Side-chain changes in a minibinder against a glycoside hydrolase family 2 protein

The starting design is a 70-residue minibinder that lays its beta sheet against strands and loops of its target, a glycoside hydrolase family 2 domain-containing protein from Prevotellaceae.

The target sequence, which may be one domain of the protein, is: MALKLVPDMETWHADGKDLMHVHIYAVDKKGRRVLNVKDAKAFDKLTFTVKGDANIVAVDNGNIASDELHIGKIQLEKSIQRNLFQGSALVILRAGDKPGKIELSVAGEKMRAKKLVLNTK

The starting binder is: GRYVERRKVERLLSEYGEVVLFNEELGMYKVLKDDRVATVFVYSEDRVSVHGPEDFVIDVDKLRRLFEEQ

The structures here are computed, and every statement about binding is a prediction drawn from a model of the interface, with nothing measured.

On the binder's fourth strand, Arg47, Ser49 and His51 make polar contacts with a stretch of target that includes Asp18, His21 and His23. From the third strand, binder Phe41 rests against target His21, Leu90 and Ile92. Binder Lys30 and Thr39 meet target Asp60, while binder Phe22, Leu26 and Met28 gather around target Ile71. Each variant is made from the best design so far, called the incumbent, and compared with it.

What does K30R do on the binder's second strand? Predicted binding stays about the same. Arginine keeps the salt bridge to target Asp60 and leans on target Gly62 instead of Ile64, so either positive side chain seems to serve. The starting design remains the incumbent.

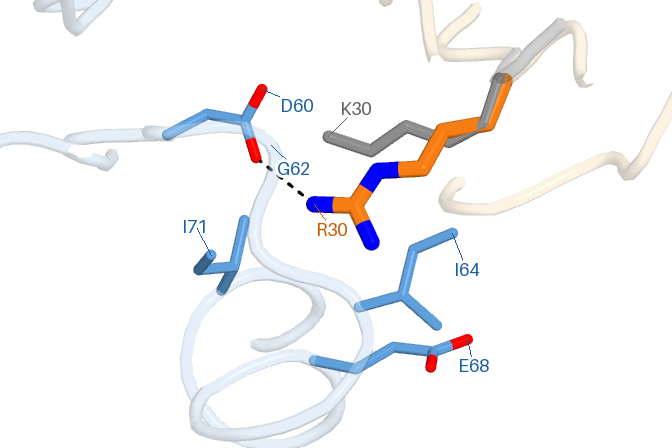
K30R is shown near target Asp60, Gly62 and Ile64, with the old side chain in gray, the new one in orange and target residues in blue. The close-ups each come from a single predicted structure, whose polar contacts are dashed; the text counts only contacts that most of the models share.

How does F22I fare on the first strand? It is expected to make little difference and is not kept. The phenylalanine ring lies against target Ile71, whereas isoleucine only grazes target Glu68 and Gly72. The ring's contact apparently adds little here.

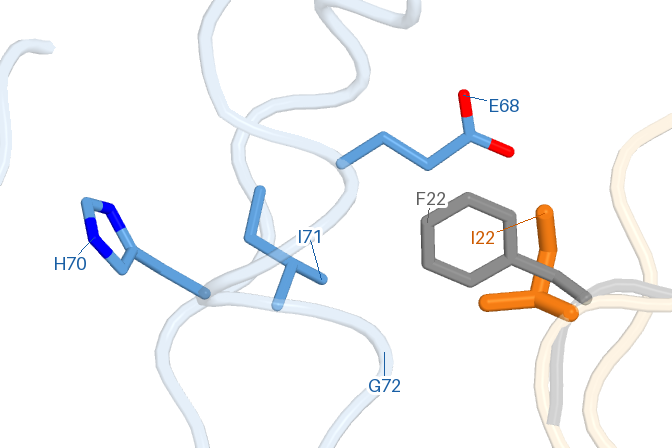
F22I is shown with target Glu68, Ile71 and Gly72.

What about F22L at the same position? This variant is also predicted to bind about as well as the incumbent, which stays. Leucine retains just a faint contact with target Ile71, again suggesting that an aromatic ring is dispensable.

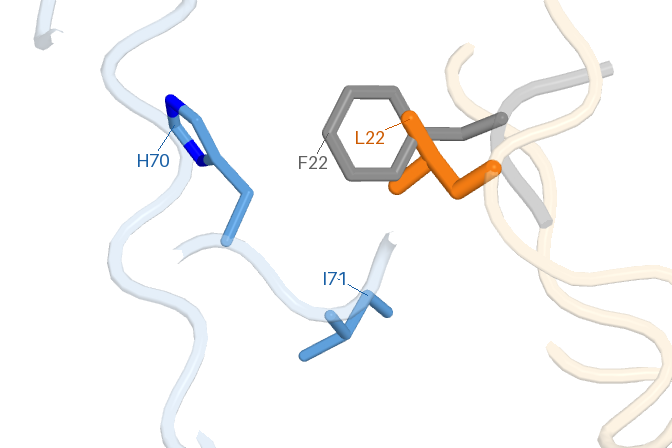
F22L appears beside target His70 and Ile71.

What follows from Y43V+H51W, on the third and fourth strands? The pair is predicted to weaken binding and is dropped. In the incumbent, binder Tyr43 rests on target Leu19. Binder His51 hydrogen-bonds to target His23, Ser88 and the backbone of Ala89, and also lies against target Tyr25 and Leu90. The variant cannot be placed reliably on the target, so its contacts are unknown. Tryptophan may be too large for the histidine's site, or valine too short to replace tyrosine, but neither change is tested alone.

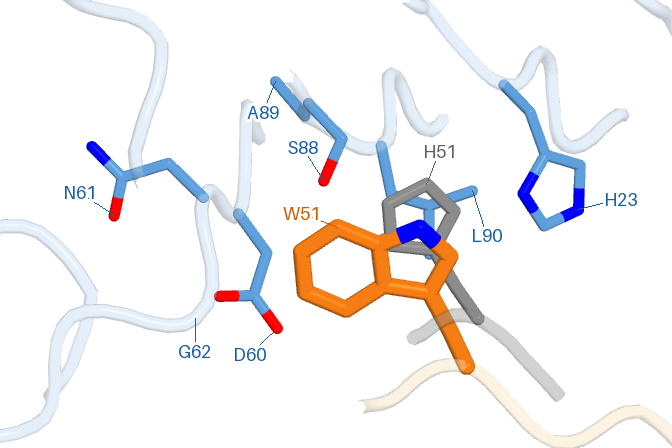
H51W is shown among target His23, Ser88, Ala89 and Leu90.

How does K30R+V60K compare? It is predicted to boost binding, and both changes enter the incumbent. Binder Arg30 again pairs with target Asp60 and shifts from target Ile64 to Gly62. On the binder's second helix, Val60 has no consistent partner, but the longer, positive lysine reaches target Asp8 to form a salt bridge. Since K30R alone makes little difference, this new charge pair is the likelier source of the gain.

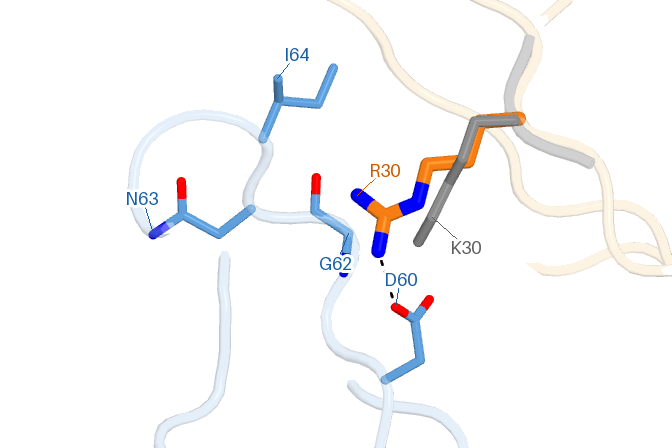
K30R is drawn with target Asp60, Gly62 and Ile64.

What happens with T39K on the third strand? The change is expected to hurt, so threonine stays. Binder Thr39 hydrogen-bonds to target Asp60, and the lysine variant yields no dependable model of the complex. Although lysine complements an aspartate in charge, it may be too long for this spot, especially with binder Arg30 already engaging the same residue.

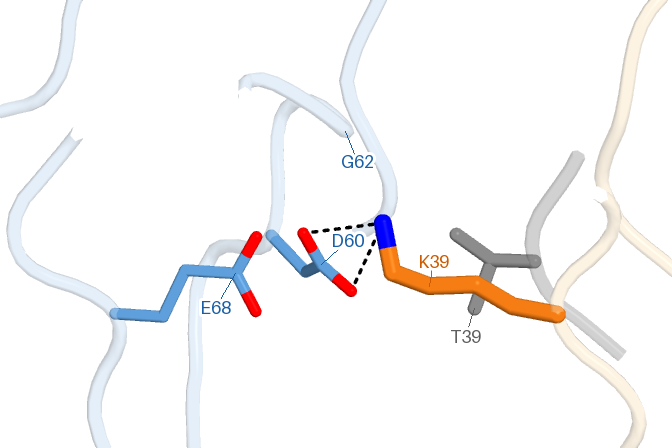
T39K is shown near target Asp60, Gly62 and Glu68.

What is the effect of F41L, farther along that strand? The variant is predicted to bind better and becomes the incumbent. Leucine meets the same target residues as phenylalanine: His21, Leu90 and Ile92. Nearby, binder Tyr43 gains a hydrogen bond to the backbone of target Lys17, and binder Arg47 gains one to the backbone of target Leu19. A smaller hydrophobic side chain may let the sheet settle more snugly while still covering the patch.

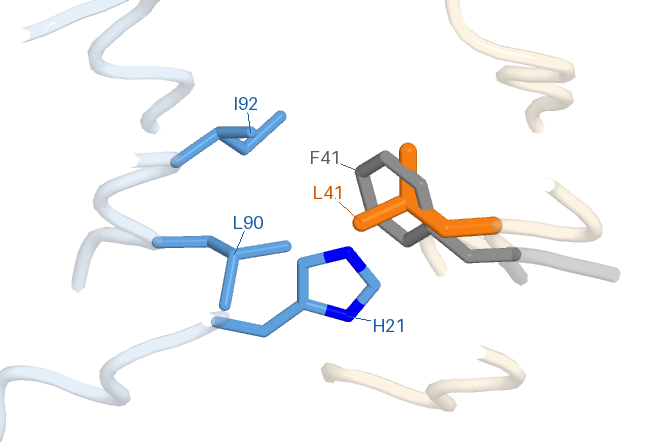
F41L is shown with target His21, Leu90 and Ile92.

How does the loop change E25D fare? It leaves predicted binding essentially level and is not adopted. Binder Glu25 lies against target Ile74, which the shorter aspartate hardly reaches. That contact seems to carry little weight.

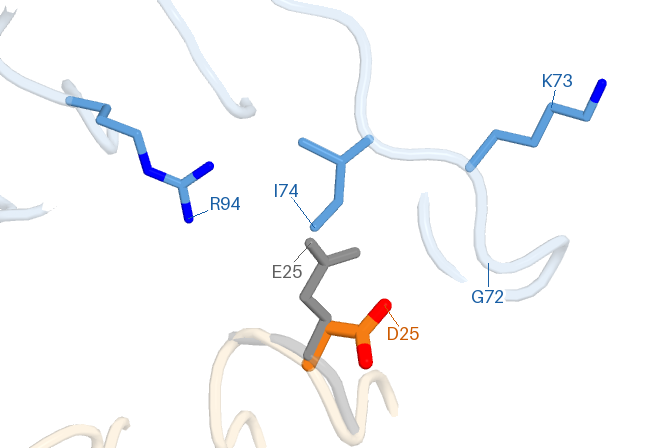
E25D appears with target Lys73, Ile74 and Arg94.

And L26V, next door in the same loop? No real shift in binding is expected, and leucine stays. Binder Leu26 touches target Val57 and Ile74, while valine touches target Leu19 instead. One hydrophobic contact may simply make up for another.

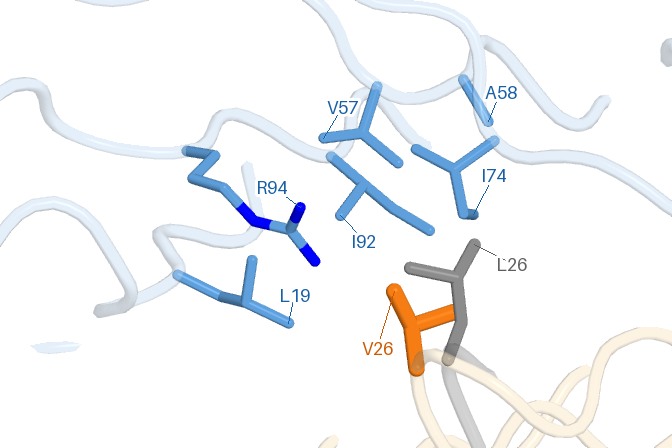
L26V is drawn among target Leu19, Val57 and Ile74.

What comes of L41F+S49F, on neighboring strands? The pair is predicted to diminish binding sharply and is rejected. Phenylalanine at binder position 41 keeps the leucine's partners. At position 49, the serine's hydrogen bonds to target Asp8 and His21 give way to a ring pressed against target Asp8, Met9 and His21. The binder also loses its Lys60 salt bridge and the hydrogen bonds from its Tyr43 and Arg47 to the target backbone at Lys17 and Thr11, respectively. Added bulk may wedge the surfaces apart, though this variant cannot divide the blame between the changes.

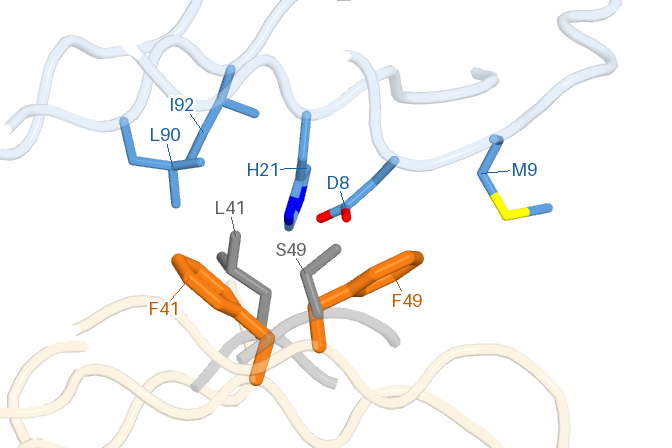
L41F+S49F is shown with target Asp8, Met9, His21, Leu90 and Ile92.

What does F22I do in the present incumbent? Here it is predicted to strengthen binding, and it is carried forward. Binder Phe22 now rests on target Leu69. Isoleucine merely brushes target Gly72, but neighboring binder Asn23 gains a hydrogen bond to that glycine's backbone. The benefit may therefore be indirect. The same change is neutral in the starting design, so its effect appears to depend on the rest of the binder.

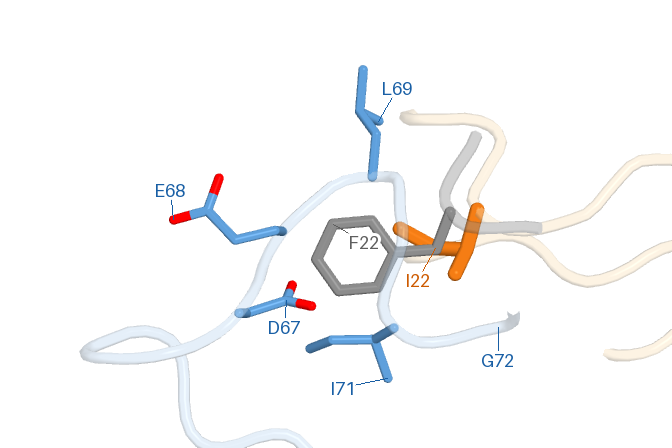
F22I is drawn beside target Leu69, Ile71 and Gly72.

How does D46W, in the loop before the fourth strand, turn out? It is expected to help and joins the incumbent. The aspartate scarcely reaches target Met9, whereas tryptophan lies against target His13. Binder Ile22 gains contact with target Ile71, and binder Arg47 moves from target Met9 to Leu19 and Met20, although binder Asn23 and His51 lose their hydrogen bonds to the target backbone. The gain could come from adding a broad aromatic surface, removing a negative charge, or the accompanying rearrangement.

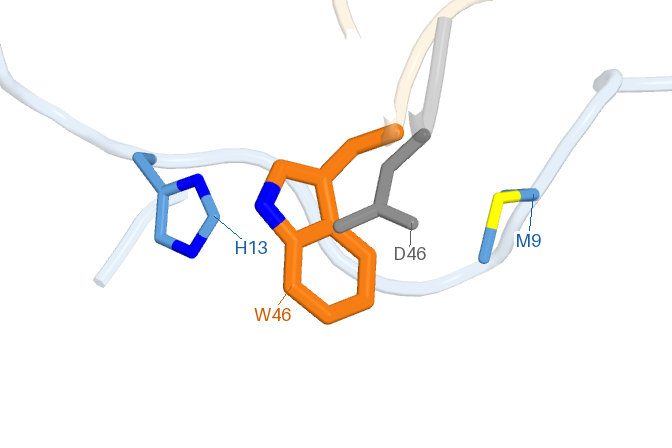
D46W is shown near target Met9 and His13.

What does V37I bring to the third strand? Binding is predicted to hold steady, and valine is retained. Binder Val37 only skims target Gly62 and Ile64, while isoleucine makes fuller contact with the latter. A closer hydrophobic contact does not necessarily improve the prediction.

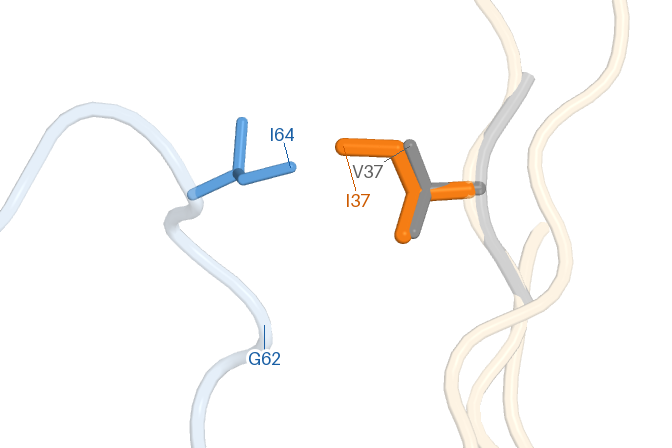
V37I appears beside target Gly62 and Ile64.

What is the result of S49K on the fourth strand? The variant is predicted to bind far worse and is discarded. Lysine trades the serine's hydrogen bonds to target Asp8 and His21 for a salt bridge to that aspartate and contact with target His21, His23 and Leu90. Further salt bridges link binder Arg47 to target Asp8 and binder Glu54 to target Arg33, but binder Ile22, Arg30 and His51 each lose some packing. The new charge pairs do not rescue the variant, which suggests that this site needs a small hydrogen-bonding side chain.

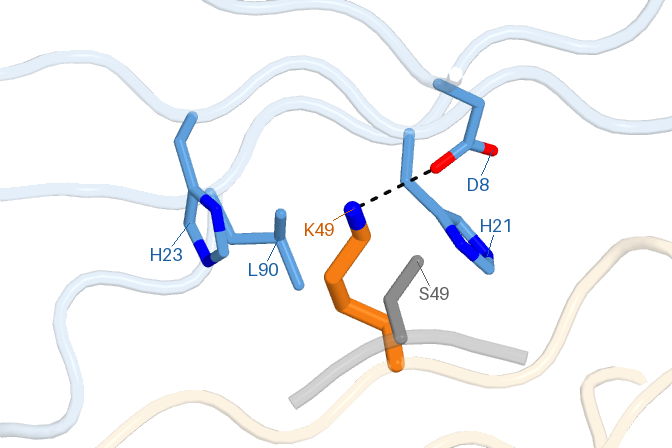
S49K is shown among target Asp8, His21, His23 and Leu90.

How about R47L on the same strand? It is predicted to weaken binding greatly, so arginine stays. Binder Arg47 forms a salt bridge with target Asp18 and hydrogen-bonds to the target backbone at Thr11 and Leu19. Leucine fits against target Met9, Leu19 and His21 but can supply none of those polar interactions, which probably explains the loss.

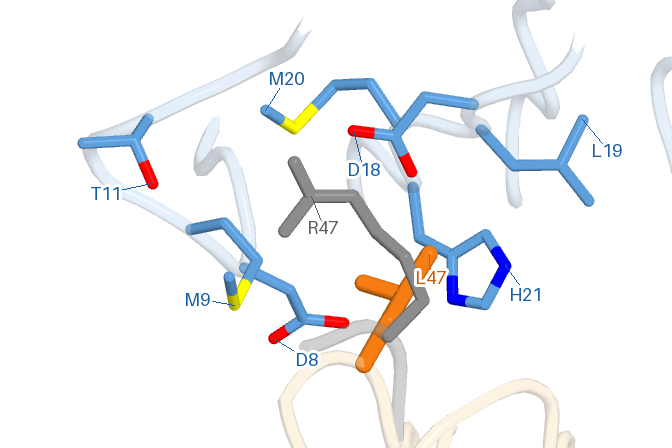
R47L is drawn with target Met9, Thr11, Asp18, Leu19 and His21.

Where does W46Y leave the design? Predicted binding is about unchanged, and the incumbent keeps tryptophan. Tyrosine gives up target His13 and just grazes target Glu10, while binder His51 regains its hydrogen bond to the backbone of target Ala89. Contact with target His13 thus seems optional, and either aromatic residue will do.

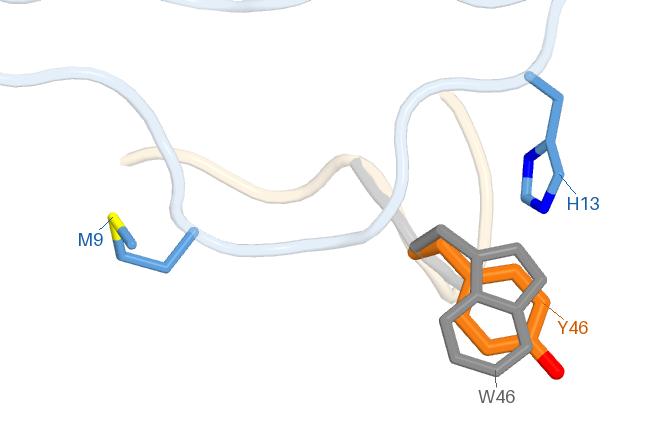
W46Y is shown with target Met9 and His13.

What does L41F do on its own? It is expected to hurt badly, and leucine remains. Both side chains touch target His21, Leu90 and Ile92, so their direct partners do not explain the difference. Elsewhere, binder Glu25 loses a salt bridge to target Arg94, and binder Arg47 loses contact with target Met20. This fits the idea that the larger ring disturbs how the sheet sits.

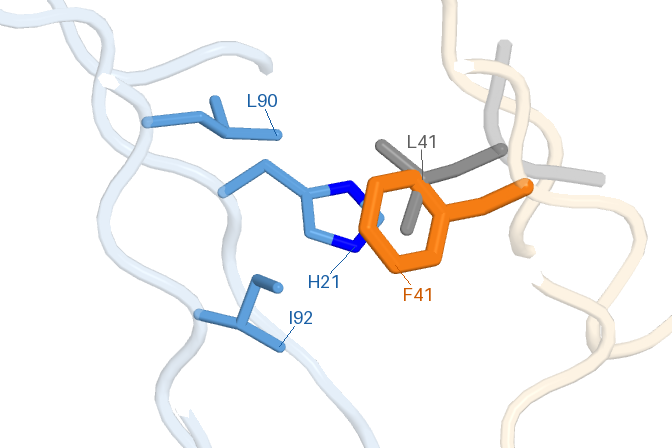
L41F appears with target His21, Leu90 and Ile92.

How does I22T+N23I fare on the first strand? The pair is predicted to diminish binding and is not kept. Binder Ile22 rests on target Ile71, whereas threonine makes only glancing contact with target Gly72. Binder Asn23 lightly touches target Ile71 and Ile74, and its replacement leans on target Lys73. Binder Leu26, Leu32 and Val37 pick up contacts, but binder Arg47 no longer nestles against target Leu19 and Met20. The sheet may have shifted unfavorably, though neither change can be singled out.

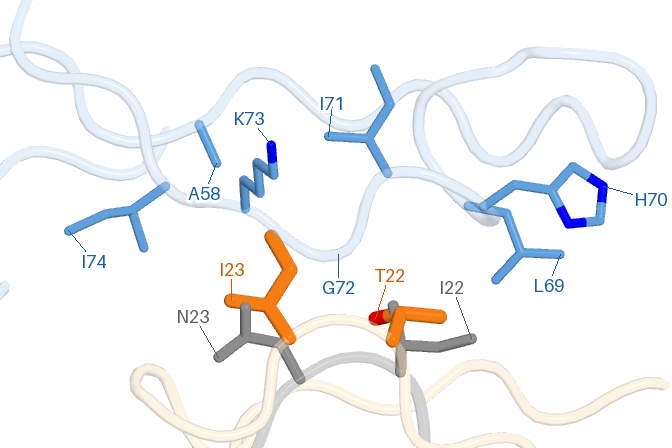
I22T+N23I is shown near target Ile71, Gly72, Lys73 and Ile74.

The best design overall carries F22I+K30R+F41L+D46W+V60K. Its interface is modeled with confidence, and it is predicted to bind far better than the start.

Its sequence is: GRYVERRKVERLLSEYGEVVLINEELGMYRVLKDDRVATVLVYSEWRVSVHGPEDFVIDKDKLRRLFEEQ

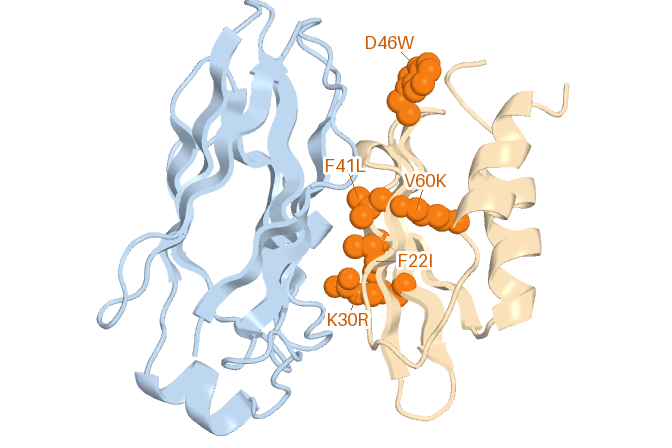
The whole final complex is shown with the target in pale blue, the binder in pale orange and the side chains that differ from the start as orange spheres.

For this target, the predictions favor a closely fitted sheet whose third and fourth strands carry the interface. The clearest preferences are arginine at binder position 47, for target Asp18 and the nearby backbone; a small, polar serine at 49, for target Asp8 and His21; and leucine at 41, over target Leu90 and Ile92. Binder Thr39 is worth keeping, as are Tyr43 and His51, although those two are tested only together.

Around this core, the predictions favor lysine at binder position 60 for target Asp8, either lysine or arginine at 30 for target Asp60, an aromatic residue at 46 and, depending on context, isoleucine at 22. Binder positions 25, 26 and 37 tolerate the conservative changes tried. The predictions argue against phenylalanine at 41, bulky side chains at 49, lysine at 39 and a purely hydrophobic replacement at 47, even where the new residue appears to offer extra packing or a matching charge.